# Shaping a nanobody against a Ruminococcus RDAC family protein

An arginine stands among acidic and aromatic neighbours on the helical surface of our target, an RDAC family protein from Ruminococcus. The binder facing it is a nanobody of 120 residues. Every structure and binding outcome here is computed, not measured.

Target sequence: MKALSIQEYIDLRDESREHFGVTLHLHDHCTSQYLSSDGQPFDDRYSAYLLDYFDSKKLSATISNDRTGVLILPKGL

Starting nanobody: EVQLVESGGGLVQAGGSLRLSCAASGFTGSIPMMTWYRQAPGKEREWVAAIGSKGRAVYADSVKGRFTISRDNSKNTVYLQMNSLKPEDTAVYYCNVLAKRRGGRRQEYWGQGTQVTVSS

A model of the two together, with the target as the first chain:
């Protein structure tokens, strides 16, 4: 199953808080994960970091329209 | 030993171009974010352009369409191509990397800065 492990989430959360000022919360579901900032919109720099982070892990990531969260799915072909 | 080596700053006439480089060495693993900041006299340091590990580039509104950030992962080097320079672009430009050295956590590292002066 391709998803963030608990340790990967913790590392991302800590890095996001310390270096980007973003506090992430994990909402784990059967077939997907969702990370949210509880209403604080992602700026452009953090969005670029985040999307490339998931690309490097071969996970599909979609930032929400209000930019307060990212939906993570296993990457297909 | 970690090192950031910046180059390419200088004096240029308005409308001119400069290309900044920053070579990062001594870090372990990939560098997930490389960012150019600038600081003009009497102002706070601000980010100008950033590029992620897979090449995704973003820009501050004040430089969009004039500046281009790129990176060469084989050399761990980030570049800032600055075109159509304005006197308002005059600042010390700083390279920033989010990176990890051996045995350490990922941290931000800063170069010493390179002066860019744009005259009328």
């Amino acid at each position: 199953m391709k998803a963030l492990s608990i340790q990967e989430y913790i590392d991302l959360r800590d890095e996001s808080r310390e270096h980007f000022g973003v506090t992430l919360h994990l909402h784990d579901h059967c077939t997907s994960q969702y990370l949210s900032s509880d209403g604080q919109p992602f700026d452009d720099r953090y969005s670029a970091y985040l999307l490339d982070y998931f690309d490097s892990k071969k996970l599909s990531a979609t930032i929400s329209n209000d930019r307060t969260g990212v939906l993570i799915l296993p990457k297909g072909l | 030993e970690v090192q950031l080596v910046e180059s390419g700053g200088g004096l240029v006439q308005a409308g001119g171009s400069l290309r900044l480089s920053c070579a990062a060495s001594g870090f372990t693993g990939s560098i997930p974010m490389m960012t150019w900041y600038r600081q003009a006299p009497g102002k706070e340091r601000e980010w100008v352009a950033a590029i992620g590990s897979k090449g995704r580039a973003v820009y501050a509104d004040s430089v969009k369409g004039r500046f281009t950030i790129s990176r060469d992962n084989s050399k761990n080097t980030v570049y800032l191509q600055m075109n159509s320079l304005k006197p308002e672009d005059t600042a010390v430009y700083y390279c920033n990397v989010l990176a990890k050295r051996r045995g350490g956590r990922r941290q931000e590292y800063w170069g010493q800065g390179t002066q860019v002066t744009v005259s009328s």

Numbering runs sequentially along each chain, without an antibody scheme. That arginine is the target's Arg45, initially surrounded by the binder's Met33, Thr35, Trp47, Ala50 and Val58. The binder's CDR2 loop meets the target's Asp52, while CDR3 reaches its Glu15, Glu18, His19 and Phe20. Each mutant is built on, and compared with, the best design so far, called the template.

## M33Y/G52R/K54Y

In CDR1, Met33 rests on the target's Arg45, Ala48 and Tyr49. In CDR2, Gly52 grazes the target's Asp52, and Lys54 bonds to it through the backbone while touching Asp55 and Ser56. What happens to affinity with all three replaced?

Predicted affinity falls sharply, and no reliable pose emerges. The added bulk may crowd the interface, but no replacement can be singled out.

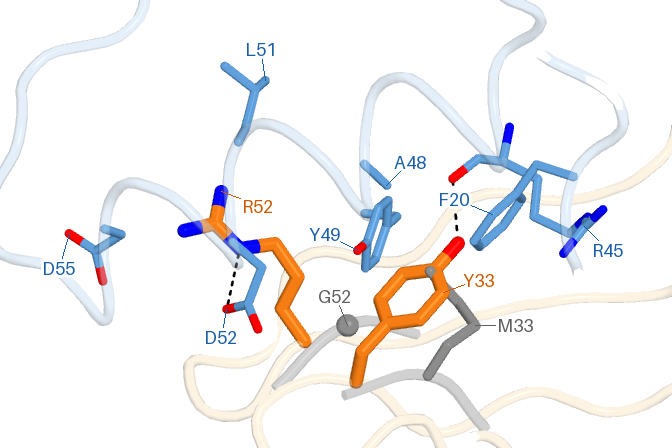
M33Y and G52R near the target's Arg45, Tyr49 and Asp52, with old side chains gray, new ones orange and target residues blue. In every panel, a dashed line is a polar contact in that particular model; the discussion ignores those that don't recur across predictions.

## R56N/Q107W

Arg56 in CDR2 lies against the target's Ala48 and Leu51, holding Asp52 by a salt bridge and a backbone hydrogen bond. Gln107 in CDR3 brushes the target's His19. How would you sum up this mutant?

Predicted binding is reduced. Asn56 only skims the target, Trp107 finds no stable partner, and the binder's Thr35 and Ala50 release Arg45, despite new polar contacts elsewhere. Asparagine is probably too short to stand in for arginine, though the tryptophan may contribute.

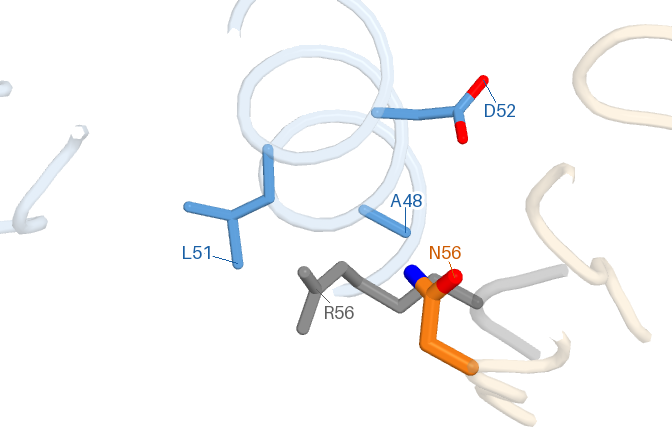
R56N beside the target's Ala48, Leu51 and Asp52.

## M33F/V58A/G104E

Met33 touches the target's Arg45, Ala48 and Tyr49, and Val58 in CDR2 touches its Asp44, Arg45 and Ala48. Gly104 in CDR3 has no lasting contact. Could these replacements cost the binder some grip?

No, the modelled grip tightens, and this becomes the template. Phe33 reaches the target's Phe20 alongside Arg45 and Tyr49, Ala58 keeps only Asp44, and Glu104 stays free. The binder's Tyr37 gains a hydrogen bond to Arg45, although its Pro32 leaves Tyr49 and its Arg56 loses the salt bridge. A ring among aromatic neighbours is a plausible benefit, but the credit cannot be divided.

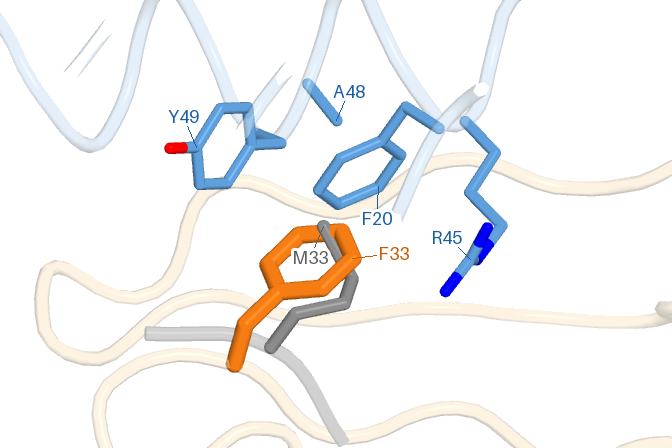
M33F among the target's Phe20, Arg45, Ala48 and Tyr49.

## S30T/R106L

Ser30 in CDR1 has no regular partner. Arg106 in CDR3 packs and forms a salt bridge with the target's Glu15, and its backbone bonds to His19. Is this mutant better, worse or the same?

It is predicted to be better, and both replacements carry forward. Leu106 retains the packing and backbone bond, while Thr30 makes no lasting contact. The salt bridge seems dispensable, perhaps because exposed charges are already well served by water, but the contacts do not explain the gain.

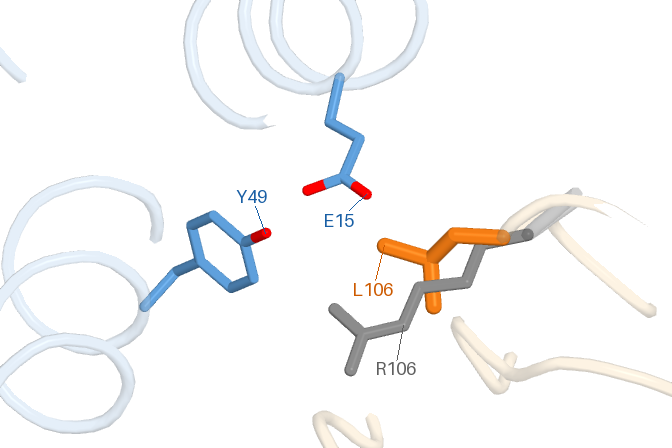
R106L with the target's Glu15 and Tyr49.

## K100R

Lys100 in CDR3 makes no persistent contact with the target. Is arginine an improvement?

No, its predicted binding is on par, so the template stays. Arg100 does form a salt bridge with the target's Glu15, suggesting that pairing charges here adds little.

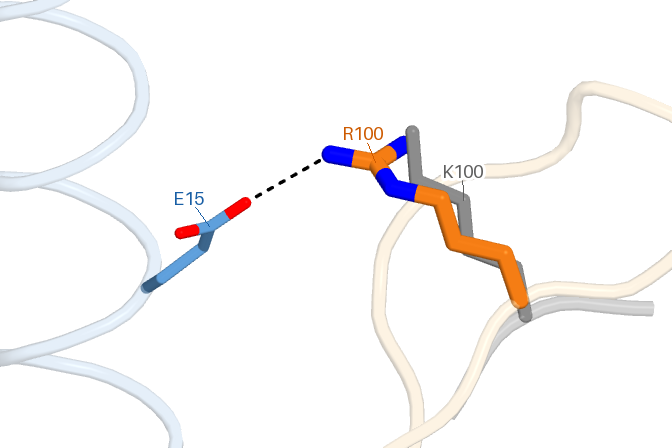
K100R near the target's Glu15.

## R56K

The template's Arg56 leans on the target's Leu51 and Asp52, with a backbone bond to the latter. What does lysine do to affinity?

Computed affinity falls. Lys56 keeps only Leu51, and the binder's neighbouring Gly55 also loses its backbone bond to Asp52. The charge is unchanged, so arginine's reach and flat guanidinium tip probably help seat the loop.

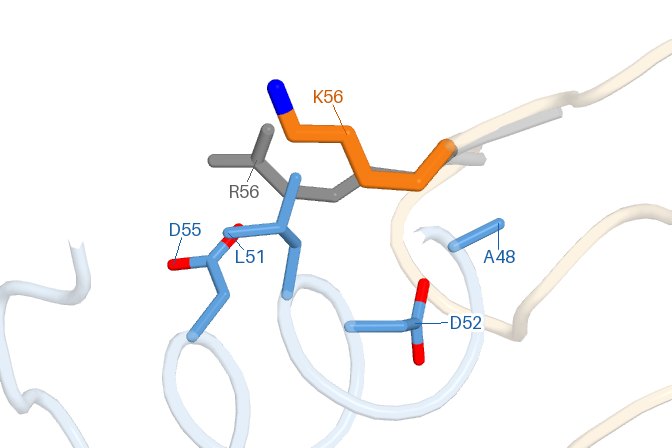
R56K facing the target's Ala48, Leu51, Asp52 and Asp55.

## A50F

Ala50 in CDR2 sits against the target's Arg45. What is the consequence of a phenylalanine here?

Predicted binding is greatly reduced. Phe50 touches the target's Arg45, Ala48 and Tyr49, but the binder's Phe33 loses Phe20, Arg45 and Ala48. The two rings apparently compete for space: a residue can gain contacts at its neighbour's expense.

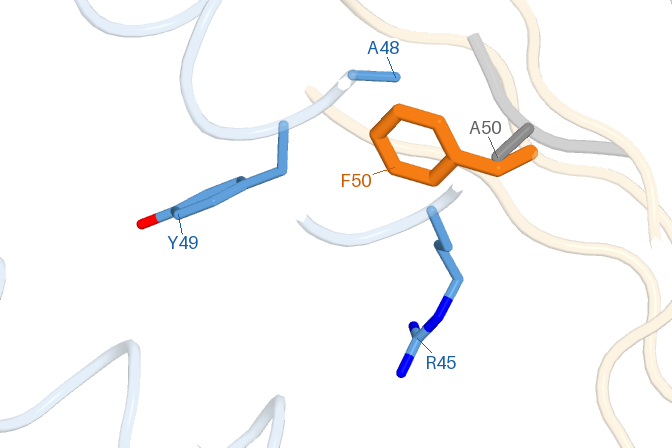
A50F beside the target's Arg45, Ala48 and Tyr49.

## N96V

Asn96 in CDR3 only just reaches the target's Arg45. Could valine weaken the grip?

Yes, the modelled grip loosens. Val96 has no stable contact, and the binder's Thr35 and Ala50 both lose Arg45. Asparagine may help maintain a polar setting for that charged side chain.

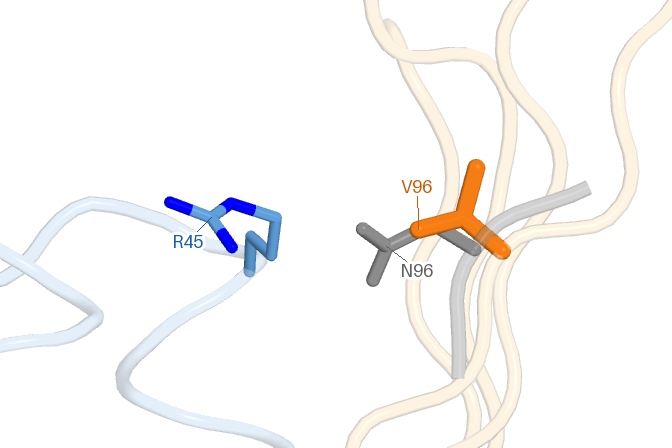
N96V near the target's Arg45.

## G52D/E108L

The binder's Gly52 grazes the target's Asp52, and Glu108 in CDR3 rests on its His19. Does this pair leave binding better, worse or the same?

Far worse, by prediction, and the nanobody adopts a different pose. Leu108 now touches the target's His19, Phe20 and Arg45, while the new aspartate finds no partner. Repulsion from the target's Asp52 is plausible, though either replacement could drive the shift.

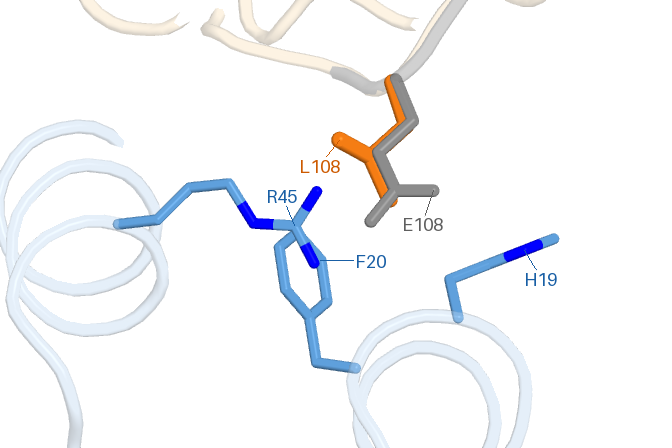
E108L with the target's His19, Phe20 and Arg45, the old binder laid onto the new pose.

## L106F

Leu106 packs against the target's Glu15 and bonds to its His19 through the backbone. Does phenylalanine improve on it?

No, it is a predicted step backward. Phe106 keeps both interactions, and the binder's Glu108 even gains a hydrogen bond to His19. The contacts leave this decline unexplained.

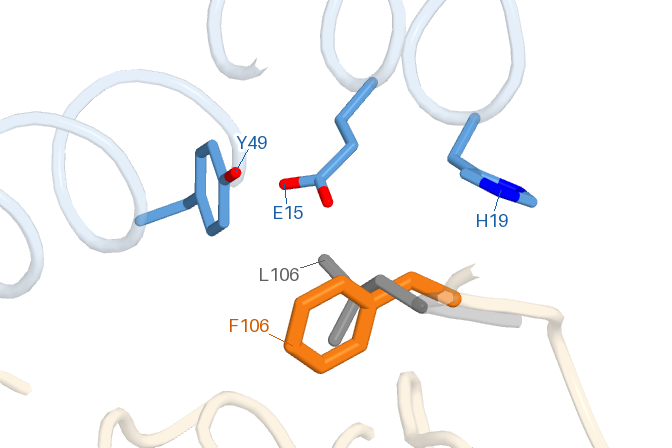
L106F with the target's Glu15, His19 and Tyr49.

## A57I

Ala57 in CDR2 makes only glancing contact with the target's Ala48. How does affinity respond to isoleucine?

Predicted affinity rises, and Ile57 joins the template. It remains at the margin, but the binder's adjacent Arg56 now packs against Ala48. The benefit may be indirect, with the branched side chain steadying the loop.

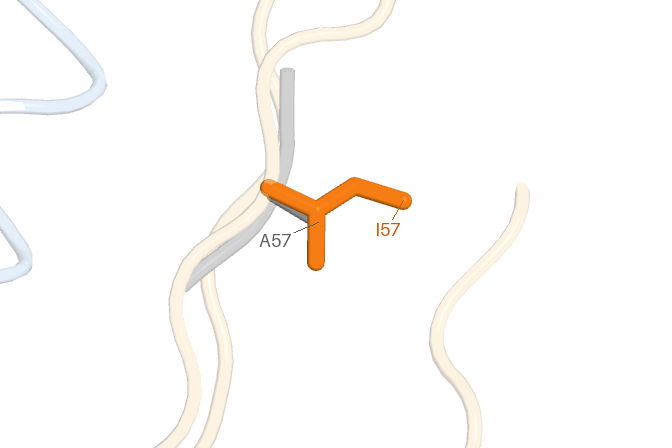
A57I, with no target residue close enough to be drawn.

## G52R/L98I

The binder's Gly52 lies just within reach of the target's Asp52, while Leu98 in CDR3 nestles against its His19, Phe20 and Tyr49. What do these replacements mean for binding?

Predicted binding is drastically reduced, with no trustworthy pose. Every mutant replacing Gly52 has fared badly, with either charge, hinting at a lack of room. Each carries other replacements, however, and here isoleucine's different branching could also matter.

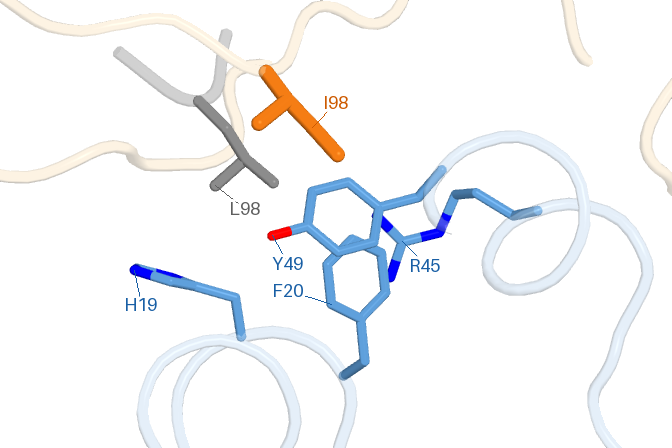
L98I among the target's His19, Phe20, Arg45 and Tyr49.

## R56L

Arg56 now spans the target's Ala48, Leu51 and Asp52, with a backbone bond to Asp52 and a salt bridge to Asp55. Could leucine cost some grip?

Yes, the modelled grip loosens greatly. Leu56 touches Leu51 and Asp52 but makes neither polar interaction. The binder's Lys54 and Gly55 also lose contacts, and gains elsewhere do not compensate. Hydrophobic packing alone seems insufficient on this acidic stretch.

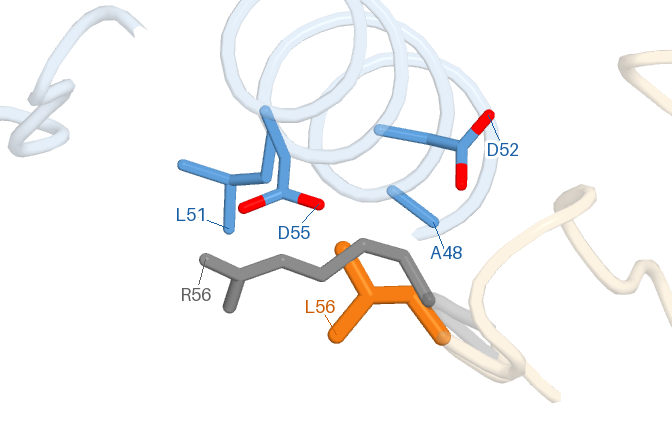
R56L facing the target's Ala48, Leu51, Asp52 and Asp55.

## L98H

Leu98 sits against the target's His19, Phe20 and Tyr49. Is histidine better, worse or the same?

It is predicted to be much worse. His98 keeps His19 and hydrogen-bonds to the target's Glu15, but leaves Phe20 and Tyr49, while the binder's Leu106 loses its backbone bond. A polar contact appears a poor trade for covering those rings.

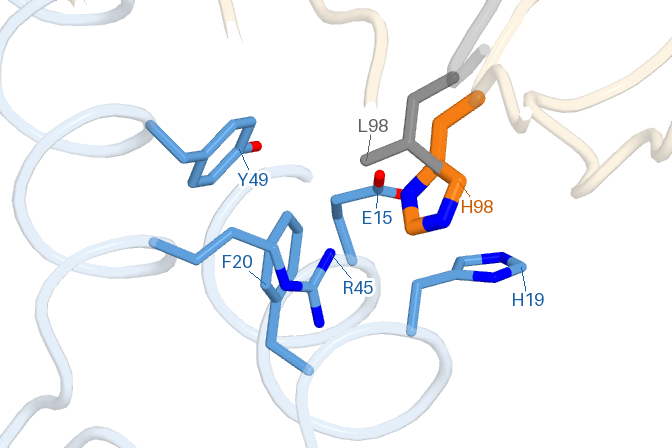
L98H with the target's Glu15, His19, Phe20 and Tyr49.

## T35Y/Y59I

Thr35 in CDR1 packs against and hydrogen-bonds to the target's Arg45. Tyr59 in CDR2 skims its Asp44. Is this mutant an improvement?

No, the prediction is a large step backward, without a dependable pose. Tyrosine may intrude on the space Arg45 occupies, although the effect of Ile59 cannot be separated.

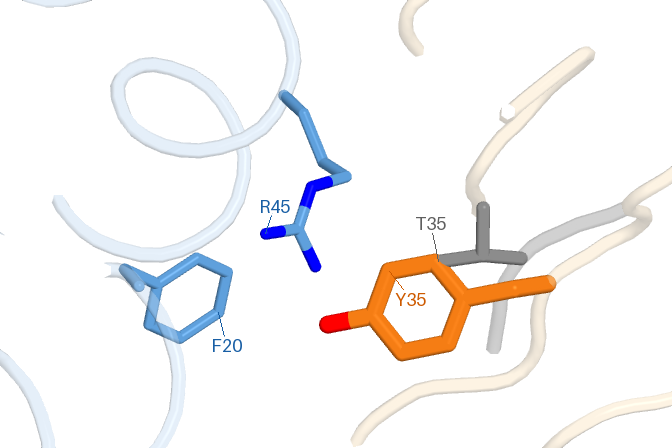
T35Y near the target's Phe20 and Arg45.

## R56I/A58Y

Arg56 engages the target's Ala48, Leu51, Asp52 and Asp55, and Ala58 abuts its Asp44. Where does affinity go when both change?

Computed affinity drops steeply, and no convincing pose is found. Losing Arg56 has been unfavourable each time, and tyrosine may also be too large beside Asp44.

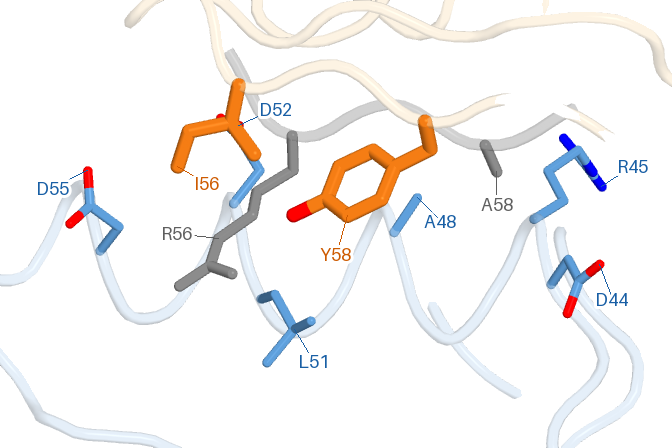
R56I and A58Y along the target's Asp44, Arg45, Ala48, Leu51, Asp52 and Asp55.

## I57F/L106F

Ile57 brushes the target's Ala48, while Leu106 meets its Glu15 and His19. What is the net effect of two phenylalanines?

Binding is predicted to be reduced. Both keep their predecessors' contacts, and the binder's Glu108 engages His19 more closely, so the contacts offer no clear cause. L106F was unfavourable alone and may account for the result.

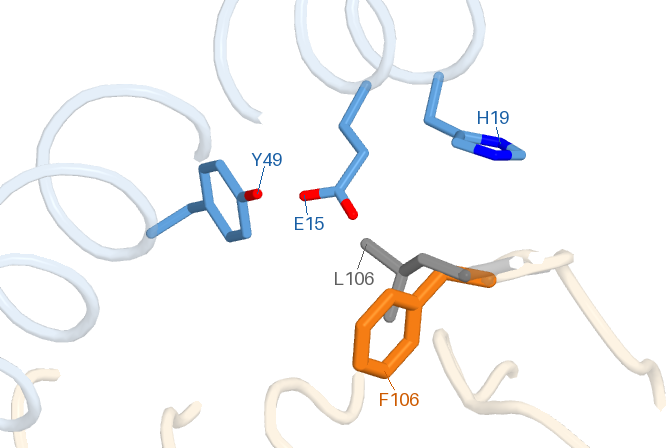
L106F with the target's Glu15, His19 and Tyr49.

## F33R/T35N/E108Q

Phe33 packs against the target's Phe20, Arg45, Ala48 and Tyr49. Thr35 hydrogen-bonds to Arg45, and Glu108 lightly touches that residue and His19. Might this mutant loosen the grip?

Yes, the predicted grip weakens severely, leaving no reliable pose. Arg33 would put a positive charge beside the target's Arg45, a likely penalty, though the other replacements may share responsibility.

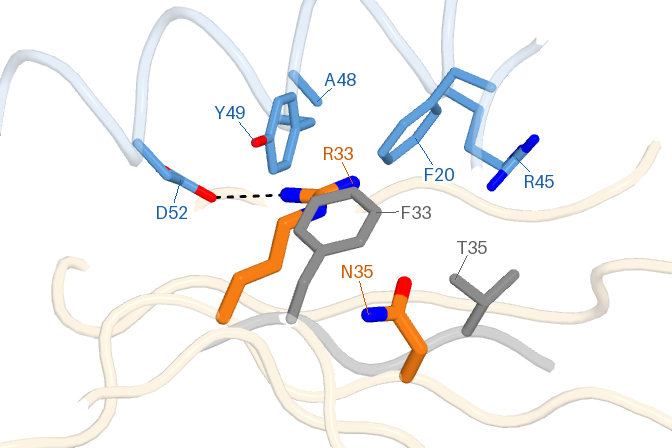
F33R and T35N near the target's Phe20, Arg45, Ala48 and Tyr49.

## A58S

Ala58 rests against the target's Asp44. With serine, is binding better, worse or the same?

Far worse, in the prediction. Ser58 leaves Asp44 and merely grazes the target's Ala48, while the binder's Thr35 and Ala50 lose Arg45. A hydroxyl without a partner may unsettle this closely fitted region.

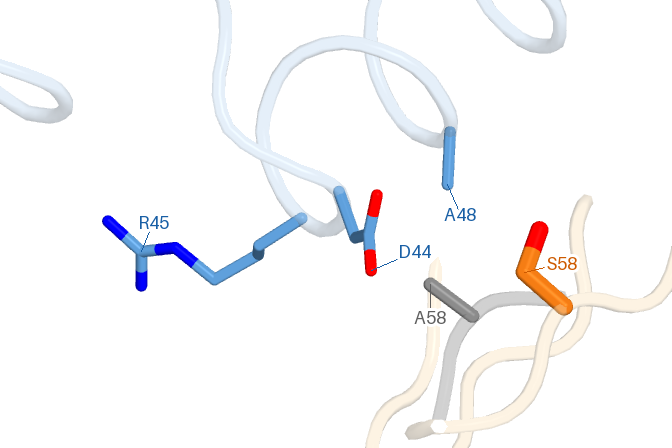
A58S beside the target's Asp44, Arg45 and Ala48.

## What this target wants

The best design is the A57I mutant, which carries S30T/M33F/A57I/V58A/G104E/R106L relative to the start. Its modelled interface is confident, and its predicted binding is far better than the starting nanobody's.

Final sequence: EVQLVESGGGLVQAGGSLRLSCAASGFTGTIPFMTWYRQAPGKEREWVAAIGSKGRIAYADSVKGRFTISRDNSKNTVYLQMNSLKPEDTAVYYCNVLAKRRGERLQEYWGQGTQVTVSS

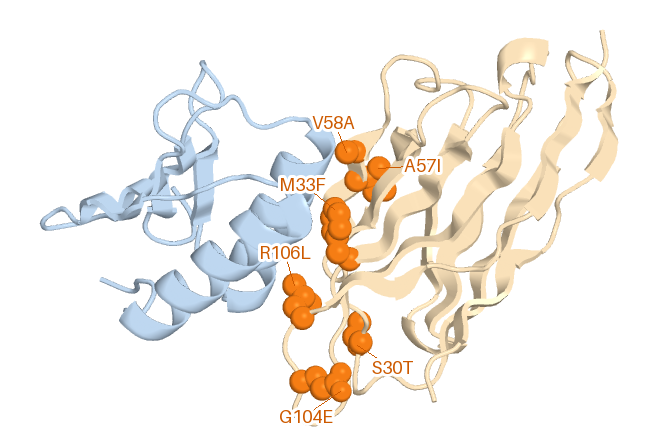
The final complex, with the target pale blue, the binder pale orange and side chains that differ from the start as orange spheres.

The predictions favor a close enclosure for the target's Arg45, with hydrogen bonds from the binder's Thr35 and Tyr37, packing from Trp47, a small Ala50 and a polar Asn96 nearby. They favor nonpolar cover for the target's Phe20 and Tyr49, supplied by the binder's Phe33 and Leu98, and a small nonpolar Ala58 against the target's Asp44.

At the target's Asp52, they favor backbone hydrogen bonds from binder residues 53 to 56, with arginine at 56, isoleucine at 57 and, less certainly, glycine at 52. At the target's Glu15 and His19, leucine is preferred to phenylalanine at binder position 106, and the neighbouring Arg105 pairs with the target's Glu18.

The predictions argue against crowding the target's Arg45, placing polar side chains at binder positions 58 or 98, and replacing the binder's Arg56, even with lysine. Extra contacts, including a salt bridge to the target's Glu15, are no substitute for preserving this central fit.